The target was a polymer-forming cytoskeletal family protein from Vibrio.

Target sequence: MKHFTFCLLLLASFGATSGTITINGKTYTGNNVIVNNGVNGSIIIDGNNRVVGDATEINIQVTGNINSLNVTSCHTCIVNGSVGTVESTSGDVQVGDVSGNVTTVSGDVHAHRIEGDVSSVSGDIRQ

Starting minibinder sequence: SLFRMRILKFSKILLEMTEAFVEGKLTEEIQKEFRRLHNELTDDEKEYFKQEVKKAGKDFPKIIEVAKELIEEFA

The two are predicted to dock like this:
């Protein structure tokens, strides 16, 4: 029991690498980024809403590595680093290496390398 | 028919995922189901959806309307 709990705490302590997320000039940290341009122009980082106001264009730049990126739409979505999974409805995304899957409806995804599966309805996925 | 059922199921998950995204309620389970049902489509069915979604372009609200119209058609 104690050894299992200790291992879980260590994973959380050492595996919790966070990216620096800049959205329209405001900076946050986190691992799981959801860009929702439909409800109050909100960004969700690790389950927390980060309201960006009434911006007509959402510009996101991530420095470092994150676990997931999910995008409805954005004007500029760039990750300078690695991502675990990428999912886009209509936003265009540029990322580095993707260790997991890339899924899009109509947004284009340009990645340096994708290790997992790719699935697209009408968007282009380029490596 | 299997064709109608696959088209209907994928249209429903496309709508569910997209609406959940708008409402800030998107979950990993919805995303996994989206990928699973997309992978179950045949190549012809994938091309069919590609052309239908292409009509909406990158217009998020129009993607919702495409999904709703397909659900009505194939229900």
């Amino acid at each position: 029991m104690k050894h299992f709990t200790f291992c879980l705490l260590l994973l959380a302590s050492f595996g919790a690498t966070s990216g620096t997320i800049t959205i329209n000039g405001k900076t946050y940290t986190g691992n799981n980024v959801i860009v929702n341009n439909g409800v109050n122009g909100s960004i969700i980082i690790d389950g927390n809403n980060r309201v960006v106001g009434d911006a007509t264009e959402i510009n996101i730049q991530v420095t470092g590595n994150i676990n997931s990126l999910n995008v409805t739409s954005c004007h500029t979505c760039i990750v300078n680093g690695s991502v675990g999974t990428v999912e886009s409805t209509s936003g265009d995304v540029q990322v580095g290496d993707v260790s997991g899957n890339v899924t899009t409806v109509s947004g284009d995804v340009h990645a340096h390398r994708i290790e997992g599966d790719v699935s697209s309805v009408s968007g282009d996925i380029r490596q | 028919s299997l064709f109608r059922m696959r088209i209907l199921k994928f249209s429903k998950i496309l709508l569910e995922m997209t609406e959940a995204f708008v409402e800030g309620k998107l979950t990993e389970e919805i995303q996994k189901e989206f990928r699973r049902l997309h992978n179950e489509l045949t190549d012809d069915e994938k091309e069919y959806f590609k052309q239908e979604v292409k009509k909406a372009g990158k217009d998020f609200p129009k993607i919702i309307e495409v999904a709703k119209e397909l659900i009505e058609e194939f229900a």

Every structure was modelled, and every verdict on binding was a prediction drawn from the modelled interface, not a measurement.

The first mutant combined phenylalanine 21 to methionine with phenylalanine 60 to valine, and its predicted classification was strongly affinity-enhancing. In the binder's first helix, Phe21 had covered target Ile34, Asn36 and Asn70 through Thr72, whereas methionine lay along target Glu87, Ser88 and Thr89. In the fourth helix, Val60 settled against target Thr72 and Thr89, which the ring had only grazed. Shedding bulk may have improved the fit, though neither mutation could be credited alone. This mutant became the template, the design on which further mutations were made.

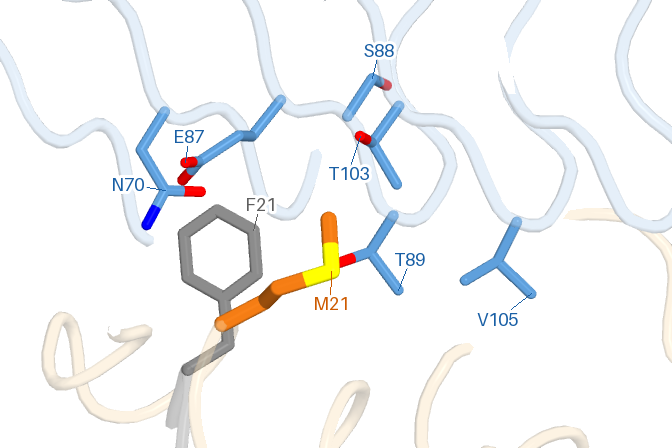
Phenylalanine 21 to methionine, with the old binder laid onto the new pose, showing the old side chain in gray, the new in orange and target residues including Glu87, Ser88 and Thr89 in blue. In every panel, a dashed line is a polar contact in that particular model; the description keeps to bonds found in a majority of the models.

The phenylalanine 34 to histidine variant was predicted to bind less strongly than the template. From the binder's second helix, phenylalanine had rested on target Thr103 and Val121, but histidine scarcely reached them. Their methyl groups probably suited a large hydrophobic ring better than a smaller, more polar one.

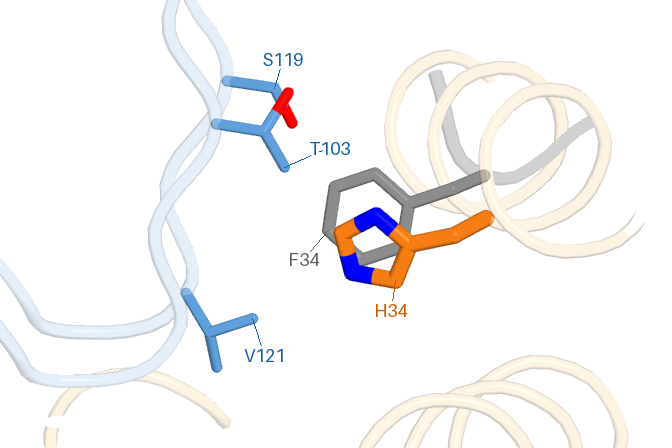
Phenylalanine 34 to histidine, beside target Thr103, Ser119 and Val121.

With glutamine 31 to arginine, predicted binding went up. This second-helix position exchanged a hydrogen bond to target Glu87 for a salt bridge to target Asp117 and contact with target Asn101, and binder Arg35 also paired with the aspartate. A long, positive side chain plausibly suited this acidic part of the surface. The mutant became the template.

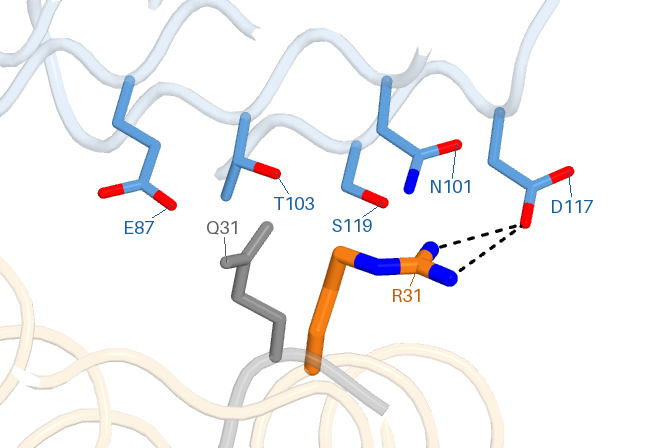
Glutamine 31 to arginine, with target Glu87, Asn101 and Asp117.

In the modelled complex, valine 22 to tyrosine together with arginine 35 to tyrosine was an affinity-reducing change. Tyr22, in the binder's first helix, made fuller contact with target Thr72 than valine had. In the second helix, Tyr35 replaced the salt bridge to target Asp117 with a hydrogen bond. Either the lost charge or the added bulk could have been responsible.

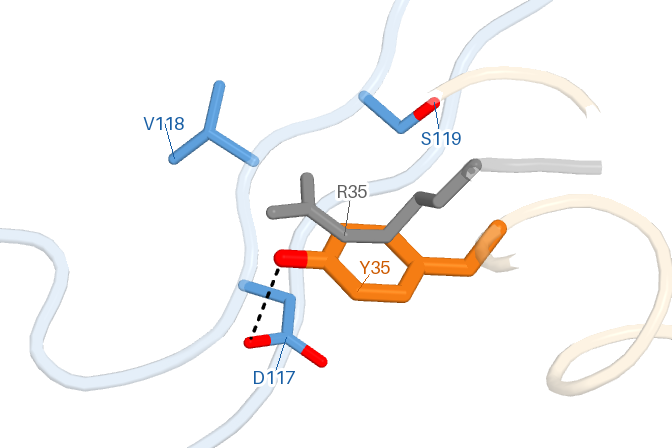
Arginine 35 to tyrosine, near target Asp117, Val118 and Ser119.

The mutant carrying valine 22 to glutamine was classed as affinity-reducing in the prediction. Valine had only brushed target Thr72 and Thr89. Glutamine formed a hydrogen bond to target Asn36, but through its backbone, while neighbouring binder Met21 lost its hold on target Asn70 and Val105. The new amide apparently found no partner of its own, although the contacts gave no firm reason for the decline.

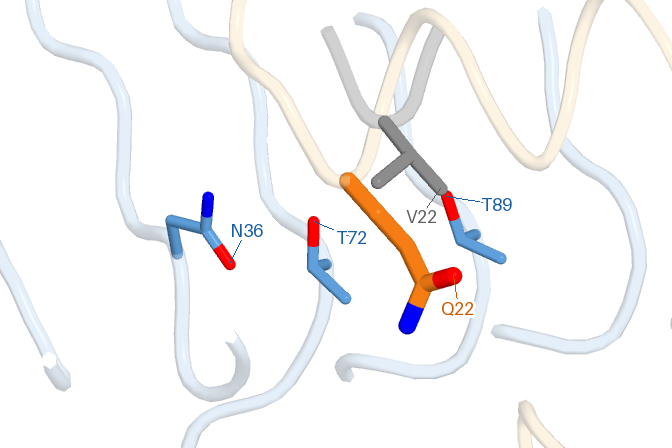
Valine 22 to glutamine, with target Asn36, Thr72 and Thr89.

The variant pairing methionine 17 to phenylalanine with methionine 21 to tyrosine was expected to bind far less strongly. In the first helix, binder position 17 moved from target Thr103 to Val105. Binder Met21 had spanned target Glu87, Ser88, Thr103 and Val105, whereas tyrosine lay on target Asn70 and Val71 and hydrogen-bonded to the target backbone. Binder Arg31 also lost its salt bridge. The new hydrogen bonds seemingly did not repay the lost contacts, but the two mutations could not be judged separately.

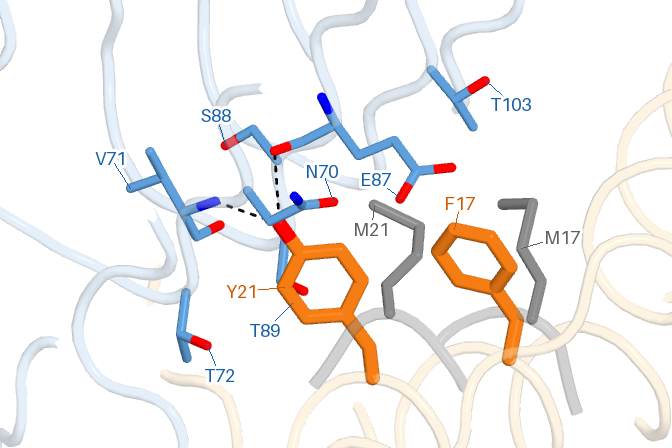
Methionine 21 to tyrosine and methionine 17 to phenylalanine, with target Asn70, Val71, Glu87 and Thr103.

With valine 53 to histidine, computed binding went down. From the binder's third helix, valine had touched both Val121 and Ser122 in a target loop. Histidine kept only the former, and binder Ile63 parted from target Val105. The ring may have been too large to sit closely against this loop.

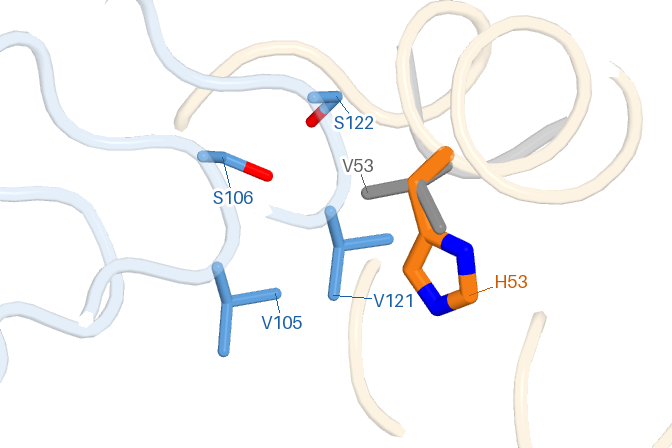
Valine 53 to histidine, beside target Val105, Val121 and Ser122.

For the binder in complex with the target, leucine 14 to asparagine was predicted to reduce affinity. Both side chains, on the first helix, merely skimmed target Val105 and Val121, so direct contacts did not explain the result. Asparagine is polar and a poorer helix former than leucine, and it may have unsettled the binder's own packing.

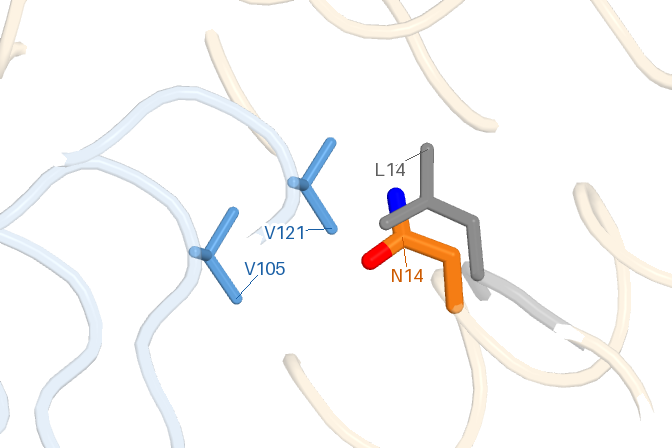
Leucine 14 to asparagine, near target Val105 and Val121.

Another mutant joined methionine 21 to tyrosine with lysine 58 to glutamine, and its predicted classification was strongly affinity-reducing. The binder shifted on the target, with its Tyr21 hydrogen-bonding to the backbone of target Glu87 and Ser88 but missing methionine's contacts with target Thr103 and Val105. In a binder loop, Gln58 stayed against target Ser90 but offered target Asp92 a hydrogen bond in place of a salt bridge. Both mutants containing Tyr21 had thus fared very poorly, which cast suspicion on that ring without isolating its effect.

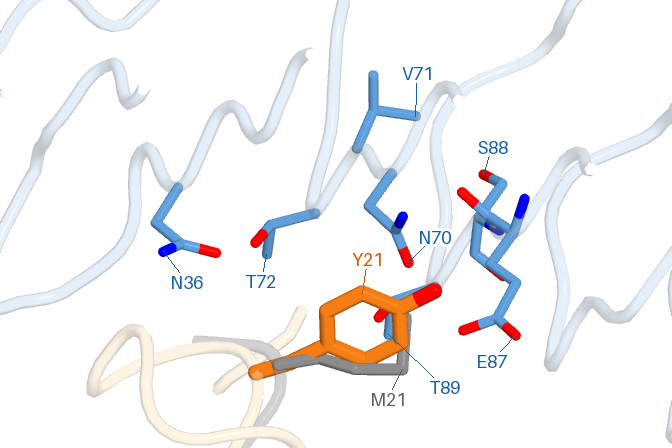
Methionine 21 to tyrosine, with the old binder overlaid on the new pose, near target Asn70, Glu87, Ser88 and Thr89.

The leucine 26 to glutamine variant was predicted to bind less strongly. From the loop after the binder's first helix, leucine had leaned on target Glu87, while glutamine made only glancing contact with that residue and target Asn70. Glutamate has nonpolar carbons beneath its charged tip, and leucine may have covered these more effectively.

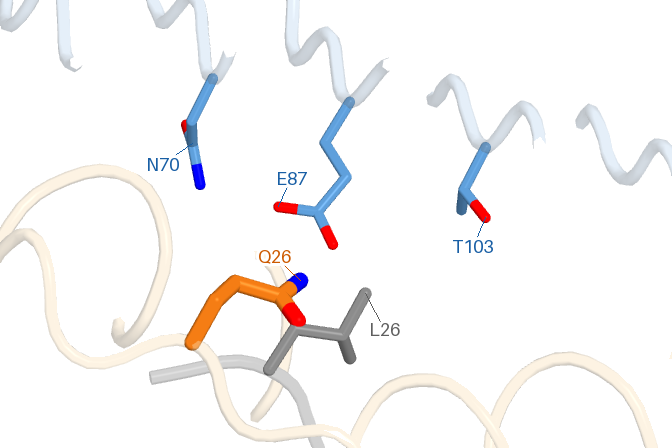
Leucine 26 to glutamine, with target Asn70, Glu87 and Thr103.

With leucine 26 to asparagine, predicted binding also fell. The shorter amide made no lasting contact with the target, and binder Met21 lost touch with target Glu87 as well. Taken together, the two amides suggested that this loop position benefited from a substantial hydrocarbon portion in its side chain.

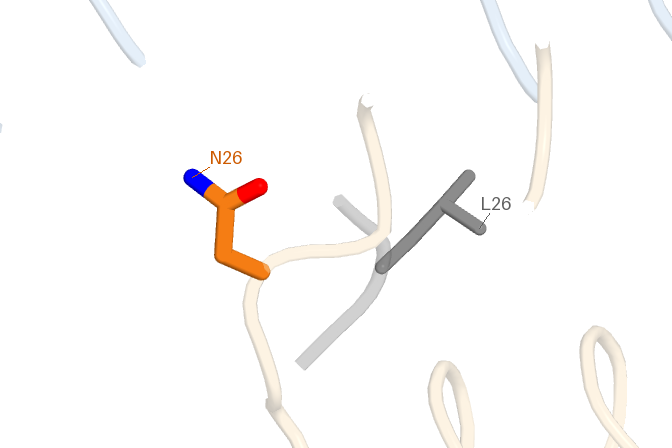
Leucine 26 to asparagine, with the old binder overlaid on the new pose and no target residue near enough to draw.

In the modelled complex, methionine 21 to aspartate together with valine 22 to leucine was an affinity-reducing change. Aspartate hydrogen-bonded to target Thr72 and Thr89 but gave up methionine's broad contact with target Glu87, Ser88, Thr103 and Val105. The backbone of binder Leu22 bonded to target Asn36. A short carboxylate is costly to remove from water and was perhaps a poor substitute for methionine, though the leucine may have contributed.

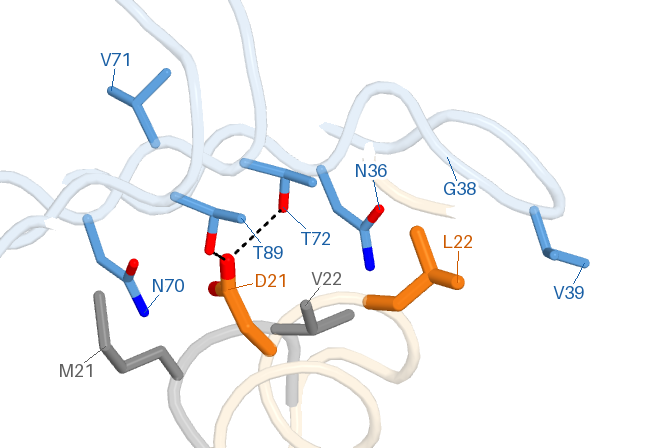
Methionine 21 to aspartate and valine 22 to leucine, with target Asn36, Thr72 and Thr89.

The mutant combining leucine 26 to arginine with arginine 31 to tyrosine was classed as affinity-neutral in the prediction. Binder position 26 left target Glu87 for Ile34 and Asn70. Binder Tyr31 gave up the salt bridge to target Asp117, but covered target Glu87 and hydrogen-bonded to target Asn70. The new contacts may have balanced the old, and the template was retained.

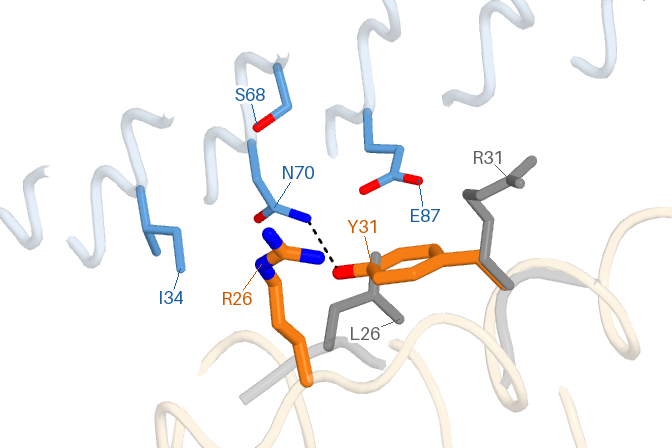
Leucine 26 to arginine and arginine 31 to tyrosine, with the old binder overlaid on the new pose, near target Ile34, Asn70 and Glu87.

The methionine 21 to histidine variant was expected to bind less strongly. Histidine lay along target Asn70 through Thr72 and hydrogen-bonded to target Thr89 and the Thr72 backbone, but no longer reached target Glu87, Thr103 or Val105. The salt bridge from binder Arg31 disappeared too. As a single mutation, it gave the clearest sign that a flexible, nonpolar chain served here better than a ring offering hydrogen bonds.

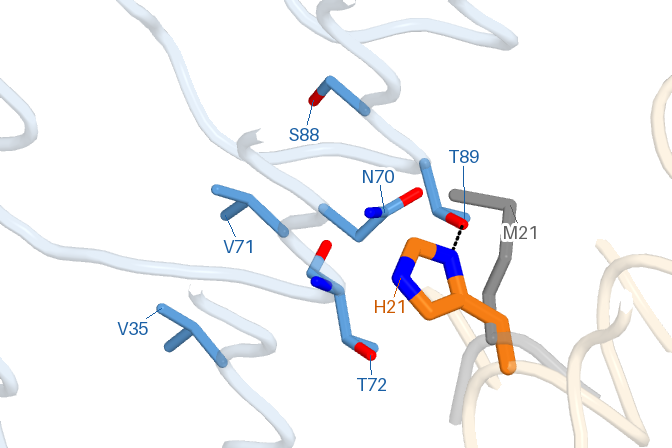
Methionine 21 to histidine, with the old binder overlaid on the new pose, near target Asn70, Val71, Thr72 and Thr89.

With phenylalanine 34 to proline and isoleucine 63 to lysine, computed binding dropped sharply. The binder changed its seating, and its Pro34 kept contact with target Val121 but lost Ser119. In the fourth helix, binder Ile63 had met target Val105, whereas lysine turned to target Ser90 and Ser106. Proline may have distorted the second helix, and lysine removed a hydrophobic pairing, so either could have done the damage.

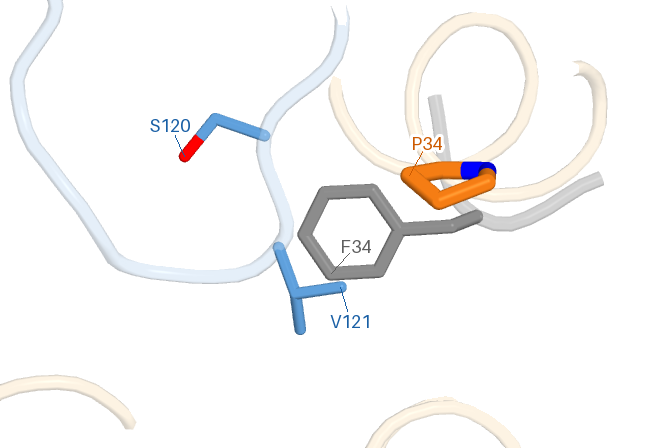
Phenylalanine 34 to proline, with the old binder overlaid on the new pose, beside target Ser120 and Val121.

For the binder in complex with the target, valine 22 to glutamate with valine 60 to proline was predicted to be affinity-neutral. Binder Glu22 met target Thr72 and bonded through its backbone to target Asn36. Proline, compact and nonpolar like valine, preserved the contacts with target Thr72 and Thr89 and added Ser90, which may explain why it was tolerated. Neither mutation was carried forward.

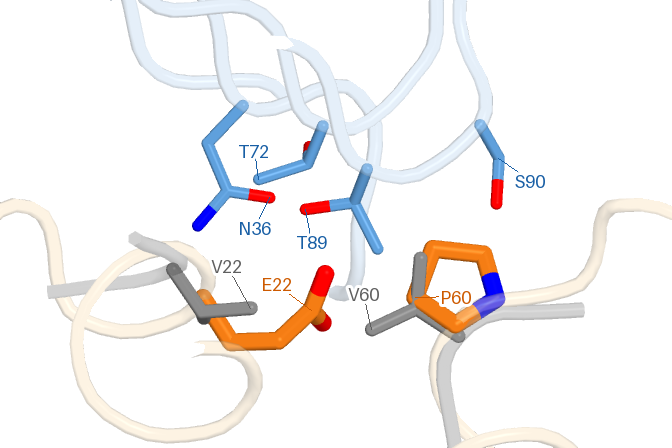
Valine 60 to proline and valine 22 to glutamate, with target Asn36, Thr72, Thr89 and Ser90.

The mutant with phenylalanine 34 to tyrosine and arginine 35 to leucine also had a predicted classification of affinity-neutral. Binder Tyr34 kept a large ring against target Val121 and added a hydrogen bond to the backbone of target Ser120. Binder Leu35 rested on target Ser119, forfeiting the salt bridge to target Asp117. Either that bridge mattered little or the new contacts made up for it. The template stayed as it was.

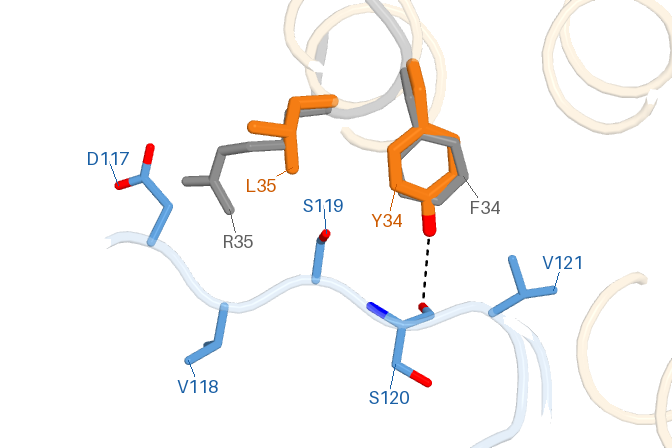
Phenylalanine 34 to tyrosine and arginine 35 to leucine, with target Asp117, Ser119, Ser120 and Val121.

The variant pairing methionine 17 to phenylalanine with arginine 35 to proline was predicted to bind more strongly. Where binder Met17 had touched target Thr103, phenylalanine spread across target Glu87, Thr103 and Val105. Proline surrendered the salt bridge to target Asp117 and hardly reached the target, while binder Phe10 and Leu14 regained contact with target Val121 and Val105, respectively. Broader nonpolar coverage was a plausible cause, but Phe17 was never tested alone and had fared very poorly alongside Tyr21. This mutant became the template.

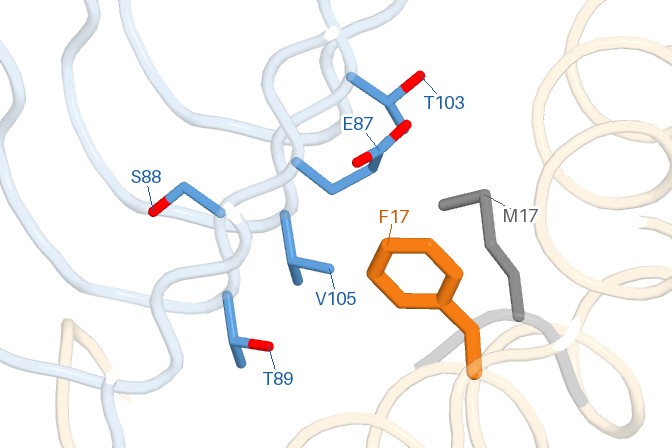
Methionine 17 to phenylalanine, with target Glu87, Thr103 and Val105.

With valine 53 to serine and lysine 54 to threonine, predicted binding stayed about level with the new template. In the binder's third helix, serine traded valine's contacts with target Val121 and Ser122 for a hydrogen bond to the latter, while position 54 remained at the fringe of the interface. Unlike histidine, a small polar residue seemed acceptable at position 53, at least in this pairing. Neither mutation was kept.

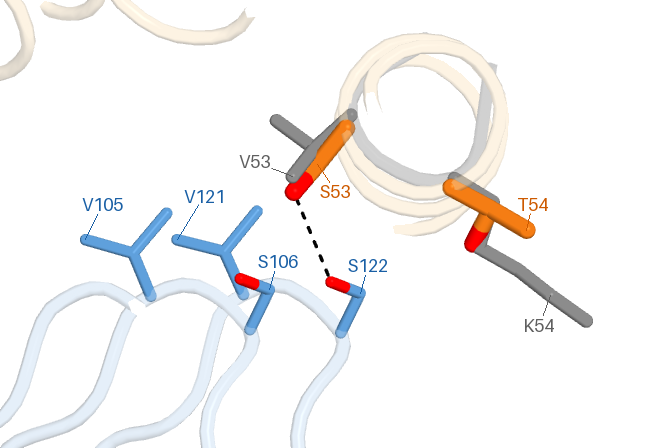
Valine 53 to serine and lysine 54 to threonine, near target Val121 and Ser122.

The best design overall therefore carried methionine 17 to phenylalanine, phenylalanine 21 to methionine, glutamine 31 to arginine, arginine 35 to proline and phenylalanine 60 to valine. It was predicted to bind far better than the starting design, and its interface was modelled with confidence.

Final sequence: SLFRMRILKFSKILLEFTEAMVEGKLTEEIRKEFPRLHNELTDDEKEYFKQEVKKAGKDVPKIIEVAKELIEEFA

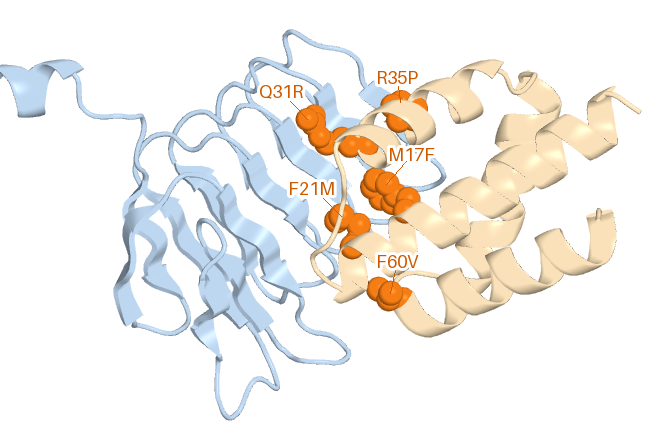
The whole final complex, with the target in pale blue, the binder in pale orange and the side chains that differ from the start as orange spheres.

Against this target, the predictions favored a binder that laid nonpolar side chains over target Thr103, Val105 and Val121 and alongside Glu87. The best design did so with large rings at binder positions 17 and 34, flexible methionine at 21 and leucine at 26, supported by its Phe10, Leu14 and Ile63. Compact residues suited binder positions 53 and 60, which faced target loops. Positive side chains met the target's acids: binder Arg31 paired with target Asp117 or, in the final complex, Glu87, and binder Lys58 paired with target Asp92 and Asp108. A salt bridge from binder position 35 appeared dispensable.

Among single mutations, the predictions disfavored histidine at binder positions 21, 34 and 53, asparagine at 14 and 26, and glutamine at 22 and 26. On the weaker evidence of paired mutations, they also argued against tyrosine or aspartate at 21, and against proline at 34 combined with lysine at 63. New hydrogen bonds seldom improved predicted binding when they came at the expense of nonpolar contact.